Interviewer: The target is a DNA-binding transcriptional regulator of the ArsR family, from bacteria, and the binder is an 87-residue minibinder. Here are the two starting sequences.
Target: MKTALGALGALSHESRLAAFRQLVQAGPDGMSVGELREKLELPPATLTAHLNVLRGASLVHDQREGRVIRVRANYLQMNALLAYLTENCCAGVETCTPAAACTPRPKGARR
Starting binder: SSEPYIRMLEFFIALLRVLLEFVESGEDELSLDFIKTFAKTIKKSIKEDKKEMKERGIDKEEILQRLMERAERLADKVEEAIKKAES

The predicted pose of the binder on its target:
Amino acid sequence: MKTALGALGALSHESRLAAFRQLVQAGPDGMSVGELREKLELPPATLTAHLNVLRGASLVHDQREGRVIRVRANYLQMNALLAYLTENCCAGVETCTPAAACTPRPKGARR
Amino acid sequence: SSEPYIRMLEFFIALLRVLLEFVESGEDELSLDFIKTFAKTIKKSIKEDKKEMKERGIDKEEILQRLMERAERLADKVEEAIKKAES
Repeated sequence: MKTALGALGALSHESRLAAFRQLVQAGPDGMSVGELREKLELPPATLTAHLNVLRGASLVHDQREGRVIRVRANYLQMNALLAYLTENCCAGVETCTPAAACTPRPKGARR
Repeated sequence: SSEPYIRMLEFFIALLRVLLEFVESGEDELSLDFIKTFAKTIKKSIKEDKKEMKERGIDKEEILQRLMERAERLADKVEEAIKKAES
């Protein structure tokens, strides 16, 4: 839960969501920081700050390739986030709704 | 190819469903302002995806059209639900 809320916070900014979107669209190989900066047309320090937030939420990985840093979307974390967010919980209800209708149970069931 | 766009749209749909559930259920783990901002950010990203898909000539694939329509409808539902919660 805490990790999922952190990921939501990281994605709730226009530039950070745009960066993550570009990395997902680039596929498993990702993009260099230079390529990403050019695509987004962001100042270097601004992109660095946004990438640090995404890294802190485990939404991206780095790999150093000589002098170049390549950034990749963390598909395992993306899938884990989706699974957590769409987890169907039917405790305390007579019928279950589709998975997208379930809420987490942080405060206990109505029983 | 269209696969990355399908993946992103499915991700957006899942996020929007969760945001809608938070608003409709009255759960307060996320503020209404946060949910409003996030939904608007997702709507902007969907518009950018539509532009890019049109430029690549893939915007008319049935699966992408369905996913975009669903994502846009869910985003509108989130905004409407917030208005109800605020009134």
Where does the binder sit, and how far can we trust what follows?

Designer: It lies across a largely helical, greasy surface of the target: L5, L8, L11, L17, F20, M78, L81, L82 and L85, with the polar E14, R21, Q22 and Q25 toward one side. Two binder helices cover it. Helix 1 brings Y5, R7, M8, F11, F12, L15 and V18; helix 2 brings F34, F38, T41, K44, D49 and E52. Every structure here is a model, and every verdict on binding comes from a computed interface score, not a measurement. Each edit is tried on the baseline, the best design so far.

Interviewer: Trial 1 is D49W, on helix 2. D49 forms a salt bridge with the target's R21 and hydrogen-bonds to its Q25. Is the edit predicted to make the binder stick better?

Designer: No, it makes predicted binding worse, so the baseline stays. The model finds no reliable placement for W49, so its contacts can't be read. A likely reason is that a bulky, mostly greasy ring gives up the acid's charge pairing with R21.

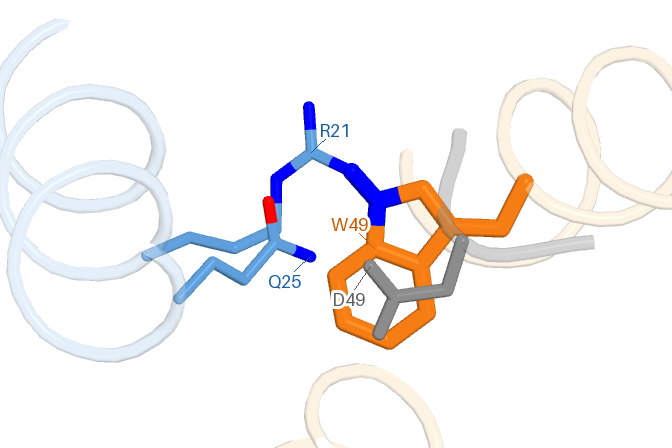
Close-up of D49W, with the old side chain gray, the new one orange and the target's R21 and Q25 blue. Each close-up shows one of several predicted models, with close polar atoms joined by dashes; a bond that most other predictions lack is treated as absent in the text.

Interviewer: Trial 2 is E27G, in the loop between the helices. E27 has no steady contact with the target. Is it correct to say this variant outperforms the baseline in predicted binding?

Designer: Incorrect; it is predicted to underperform, and the baseline is unchanged. The pose is too uncertain to show what G27 does. Glycine removes a negative charge and makes the loop more flexible, and either might matter, but the contacts don't settle it.

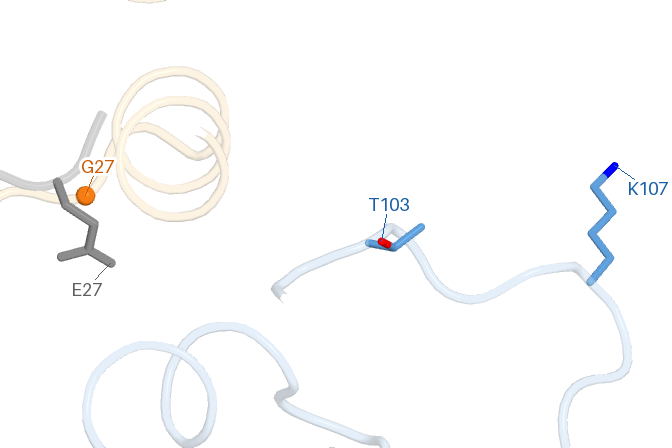
Close-up of E27G, with the target's T103 and K107.

Interviewer: Trial 3 is L30Q, in the same loop. L30 makes no steady contact either. Is the variant worth synthesizing if the goal is tighter binding?

Designer: Probably not; it is expected to bind worse, and the baseline stands. Q30 has no dependable modelled position. My inference is that a polar side chain suits this spot poorly, with the target's greasy L5 and L8 nearby.

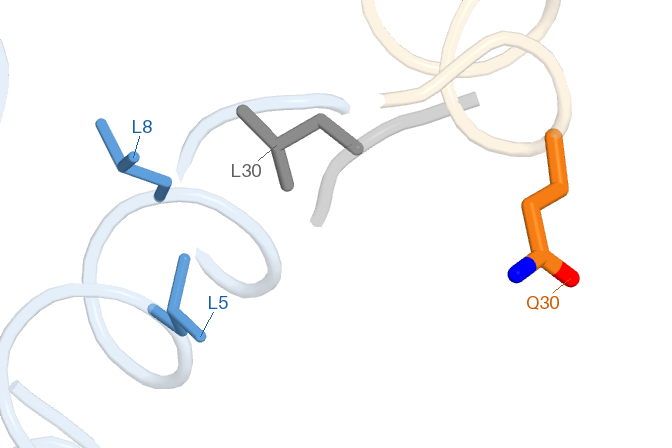
Close-up of L30Q, laid onto the earlier design's pose, with the target's L5 and L8.

Interviewer: Trial 4 is V18I, on helix 1, where V18 rests against the target's L85. Is it likely to strengthen binding?

Designer: No, the prediction is that it weakens it. The baseline is kept. The edit stays greasy and adds a single carbon, so lost polarity or charge can't be the cause. The extra bulk may crowd the site, though without a confident pose that remains a guess.

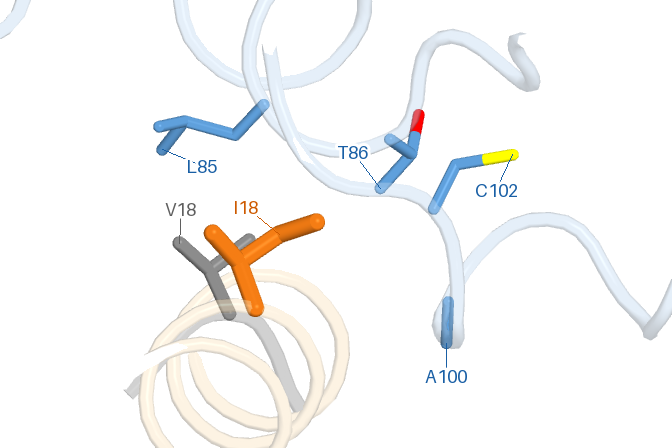
Close-up of V18I, laid onto the earlier design's pose, with the target's L85, T86, A100 and C102.

Interviewer: Trial 5 is R56K, far along helix 2. R56 has no steady contact with the target. Does the model expect the edit to make the binder stick better?

Designer: Yes, predicted binding improves, and R56K joins the baseline. K56 still touches nothing steadily, and the positive charge is kept. The one listed gain is elsewhere: the binder's E52 now hydrogen-bonds to the target's Q25. How the edit leads to that, the contacts don't say.

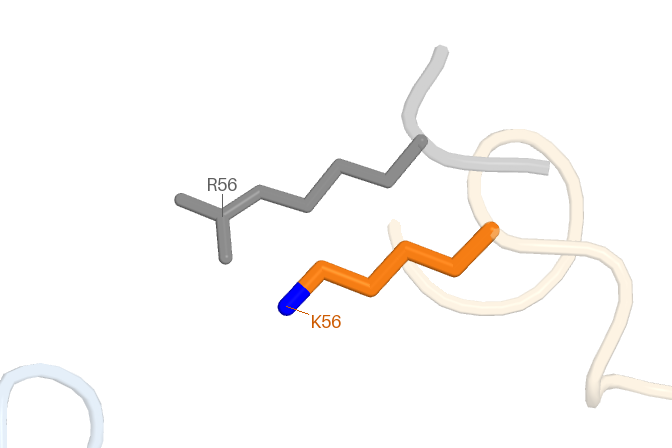
Close-up of R56K, with no target residue close enough to be drawn.

Interviewer: Trial 6 is E3N, near the start of helix 1, at a residue with no steady target contact. Does this variant outperform the baseline in the predictions?

Designer: It does not; it is predicted to underperform, so R56K alone is carried forward. The edit swaps a negative charge for a neutral polar group, but there is neither an old contact nor a trustworthy new pose to explain the loss.

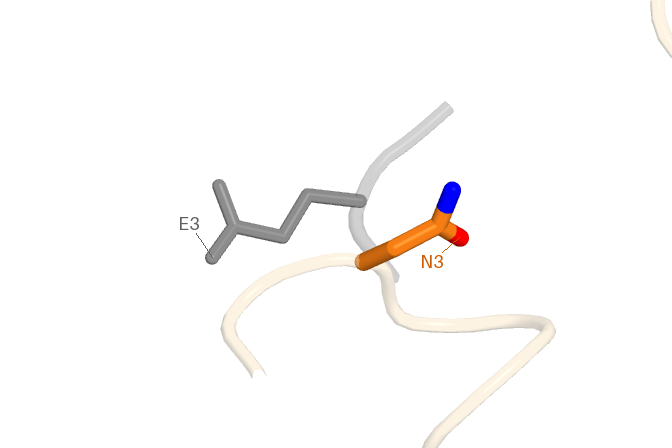
Close-up of E3N, with no target residue close enough to be drawn.

Interviewer: Trial 7 returns to the loop with E27R. As before, E27 has no steady contact. Is this one worth synthesizing for tighter binding?

Designer: No, it is expected to bind far worse, and the baseline stays. R27 can't be placed with confidence. The edit reverses the charge, and the target's K107 and R111 are positive and close by in the model, so repulsion is a plausible reason. Removing the charge with glycine was also predicted to hurt, though less.

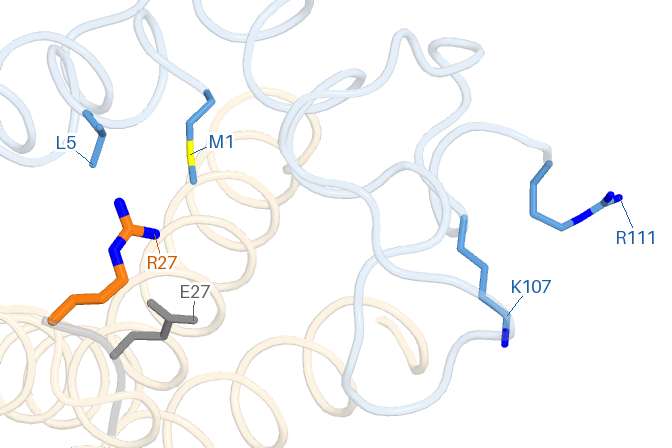
Close-up of E27R, with the target's M1, L5, K107 and R111.

Interviewer: Trial 8 is D49L. D49 again starts with its salt bridge to R21 and hydrogen bond to Q25. Is the edit likely to strengthen binding?

Designer: No, it probably weakens it, by the same computed measure, and the baseline holds. L49 has no confident pose. Like tryptophan, leucine can't replace the acid's polar interactions, which probably explains both results.

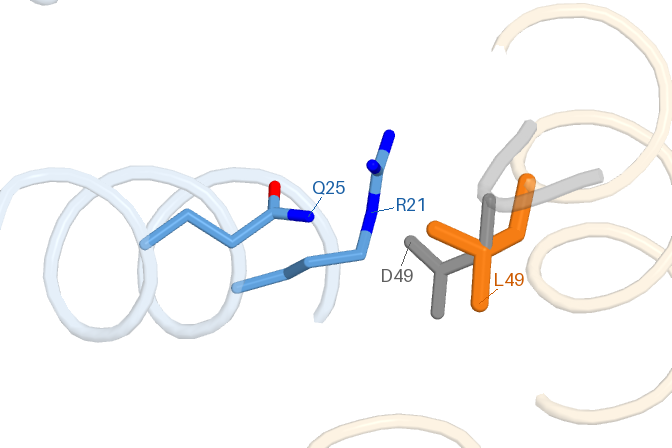
Close-up of D49L, with the target's R21 and Q25.

Interviewer: Trial 9 is A14Q, in the middle of helix 1. A14 only grazes the target's L82 and L85. Does the edit make the binder stick better, as modelled?

Designer: No, predicted binding stays roughly where it was, so the edit isn't kept. The pose shifts and Q14 now rests on L82. The binder's L15 also gains L82, L30 gains L5 and F34 gains L8. The longer side chain reaches further, but its polar end is a poor match for leucine, which may cancel the gain.

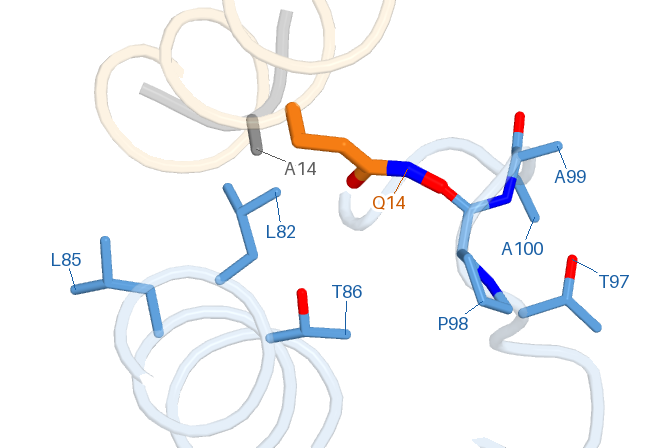
Close-up of A14Q, with the target's L82, L85, T86, T97, P98, A99 and A100.

Interviewer: Trial 10 is K44H, on helix 2. K44 lies against the target's E14 and forms a salt bridge with it. Is it correct to say the variant outperforms the baseline in predicted binding?

Designer: Incorrect; it is predicted to underperform, and K44 stays. The new pose isn't reliable. Histidine is shorter than lysine and mostly uncharged at neutral pH, so it probably pairs less well with the acidic E14.

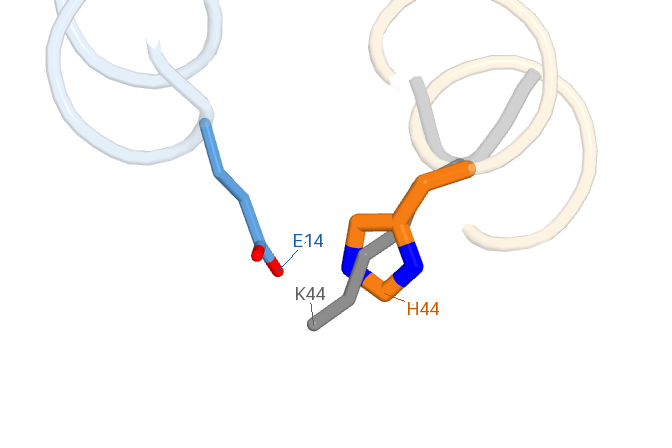
Close-up of K44H, with the target's E14.

Interviewer: Trial 11 is F12M, on helix 1, where F12 packs against the target's L17. Worth synthesizing, if tighter binding is the aim?

Designer: No, the prediction is far worse binding, and the baseline is unchanged. M12 has no settled position. Methionine is greasy too, so the loss probably comes from giving up the broad aromatic ring.

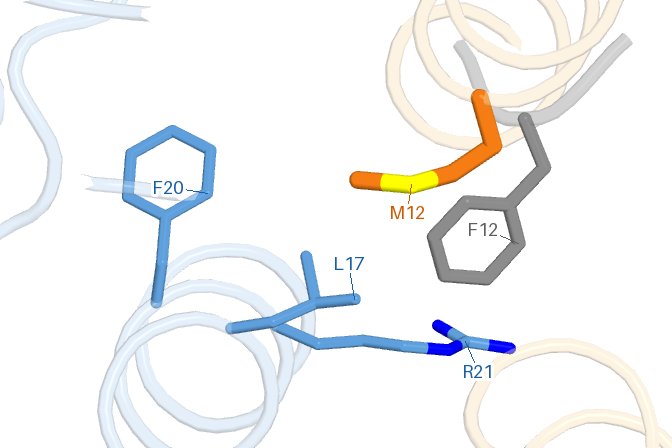
Close-up of F12M, with the target's L17, F20 and R21.

Interviewer: Trial 12 is F38I, on helix 2. F38 covers the target's L8, L11 and S12. Is the edit likely to strengthen binding?

Designer: No, it is predicted to weaken it badly, so F38 stays. I38 can't be placed confidently. Isoleucine keeps the greasy character but not the ring, and probably covers less of those three residues.

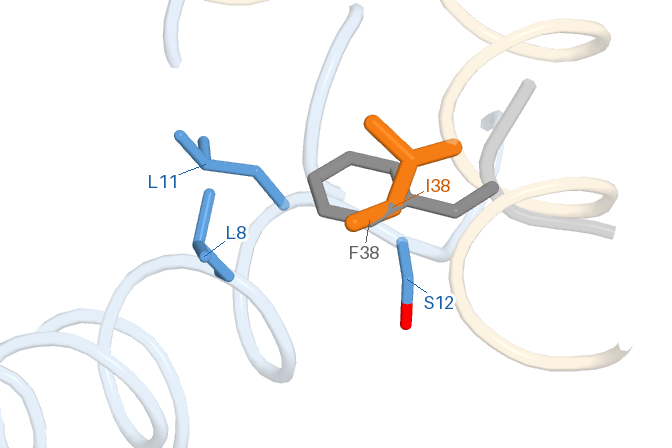
Close-up of F38I, with the target's L8, L11 and S12.

Interviewer: Trial 13 tries F38V at the same position, with the same starting contacts. Does the model expect this one to stick better?

Designer: No, predicted binding gets worse again, and the baseline holds. There is no dependable pose here either. Valine is smaller than isoleucine yet isn't marked down as heavily, so size alone doesn't order the two. What they share is the missing ring.

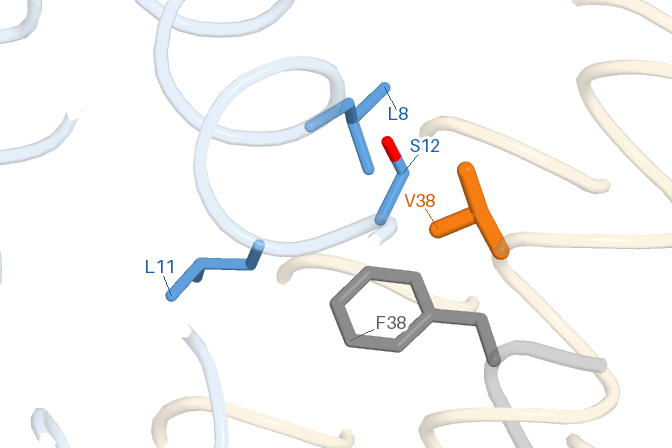
Close-up of F38V, with the target's L8, L11 and S12.

Interviewer: Trial 14 is T37N, next door on helix 2. T37 has only a glancing contact with the target's S12. Does the variant outperform the baseline in the predictions?

Designer: It does; predicted binding is better, and T37N joins R56K in the baseline. Oddly, N37 has no steady contact at all. The binder's pose shifts, and the benefit may come from that, but the contacts don't explain it.

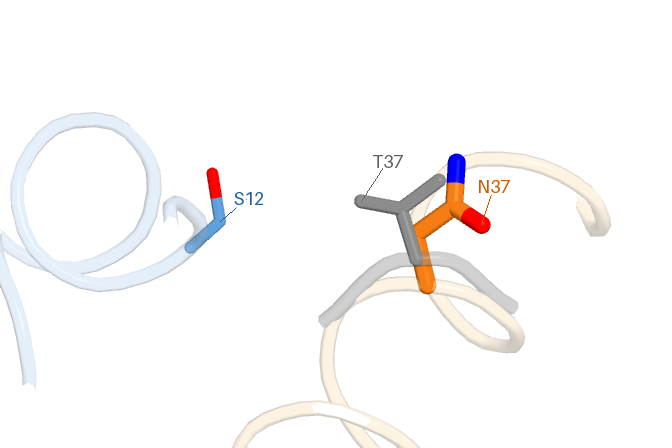
Close-up of T37N, with the target's S12.

Interviewer: Trial 15 is F22Y, toward the end of helix 1, at a residue with no steady target contact. Is it worth synthesizing for tighter binding?

Designer: Probably not; predicted binding looks unchanged, and the edit is dropped. Y22 adds a hydroxyl but still touches nothing steadily. The pose shifts, with the binder's R7 gaining V24 and S45 gaining L17, yet those contacts bring no predicted advantage.

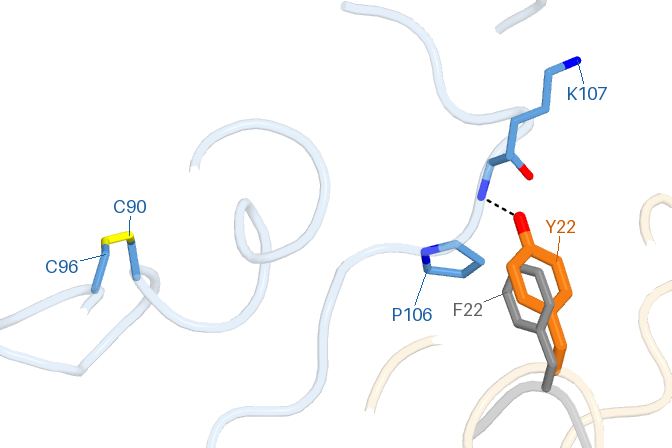
Close-up of F22Y, with the target's C90, C96, P106 and K107.

Interviewer: Trial 16 is D49Q. In the current baseline, D49 keeps its salt bridge with R21, but the hydrogen bond to Q25 is no longer seen. Is the edit likely to strengthen binding?

Designer: Yes, very likely by prediction: it ranks far better and joins the baseline. The salt bridge is gone, but Q49 lies against R21. The pose shifts, and the binder's F12 also reaches R21, L30 reaches L5 and S45 reaches L17. Glutamine is longer than aspartate and still polar, unlike tryptophan or leucine, which may be why it suits this spot.

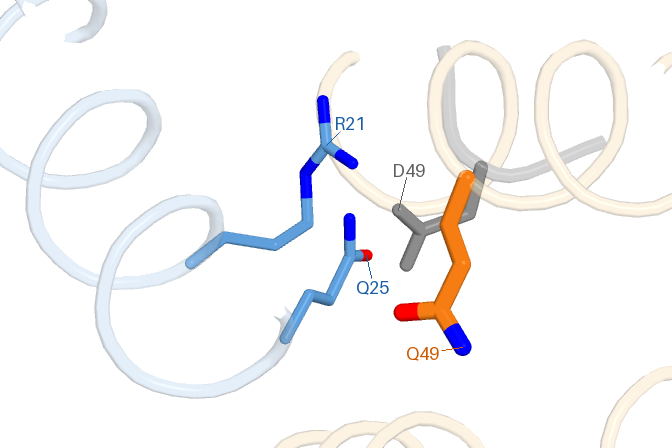
Close-up of D49Q, with the target's R21 and Q25.

Interviewer: Trial 17 is Y5L, near the start of helix 1, where Y5 packs on the target's Q25. Does the model expect the edit to make the binder stick better?

Designer: No, it makes predicted binding far worse, and Y5 stays. L5 still packs on Q25, so the contact list doesn't account for so large a drop. Losing the aromatic ring and its hydroxyl is the likeliest reason.

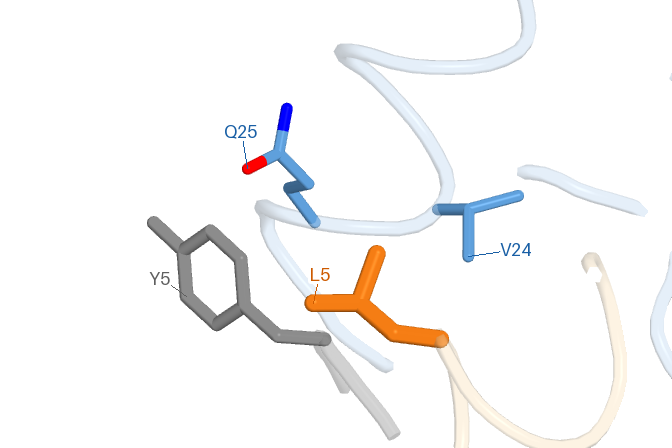
Close-up of Y5L, with the target's V24 and Q25.

Interviewer: Which design comes out on top?

Designer: The baseline carrying R56K/T37N/D49Q, predicted to be far better than the start, with a confident modelled interface.
Final binder: SSEPYIRMLEFFIALLRVLLEFVESGEDELSLDFIKNFAKTIKKSIKEQKKEMKEKGIDKEEILQRLMERAERLADKVEEAIKKAES

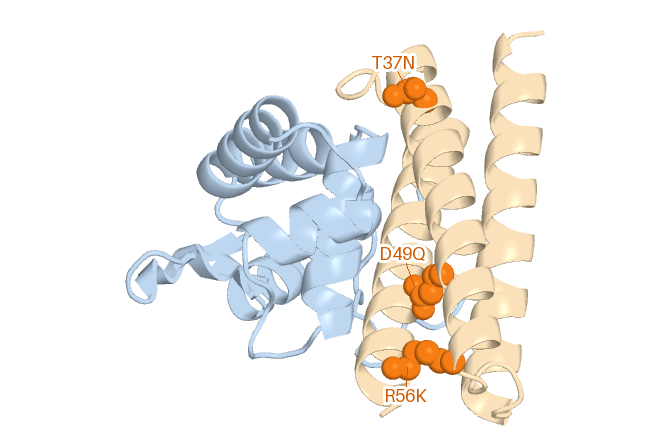
The whole final complex, target pale blue and binder pale orange, with the side chains that differ from the start as orange spheres.

Interviewer: So what does this target want from a binder?

Designer: The predictions favor aromatic rings over the greasy surface. F12 and F38 lose out to every aliphatic replacement tried, and so does Y5 beside Q25. F11 and F34 make similar contacts but are untested. V18 is best left as valine against L85, and L30 as a greasy residue near L5.

The polar side wants matched chemistry. K44 should keep its positive charge facing E14. E52, never edited, pairs with R21 and hydrogen-bonds to Q22 and Q25 in the final model. Position 49, beside R21, favors a polar side chain: glutamine over aspartate, with tryptophan and leucine both worse.

Away from the direct contacts, avoid losing the negative charge at E27, and above all reversing it. E3N is also disfavored, while R56K and T37N help for reasons the contacts leave open. A14Q and F22Y show that extra contacts alone don't guarantee a better prediction. Whether any of these designs really binds is still unknown.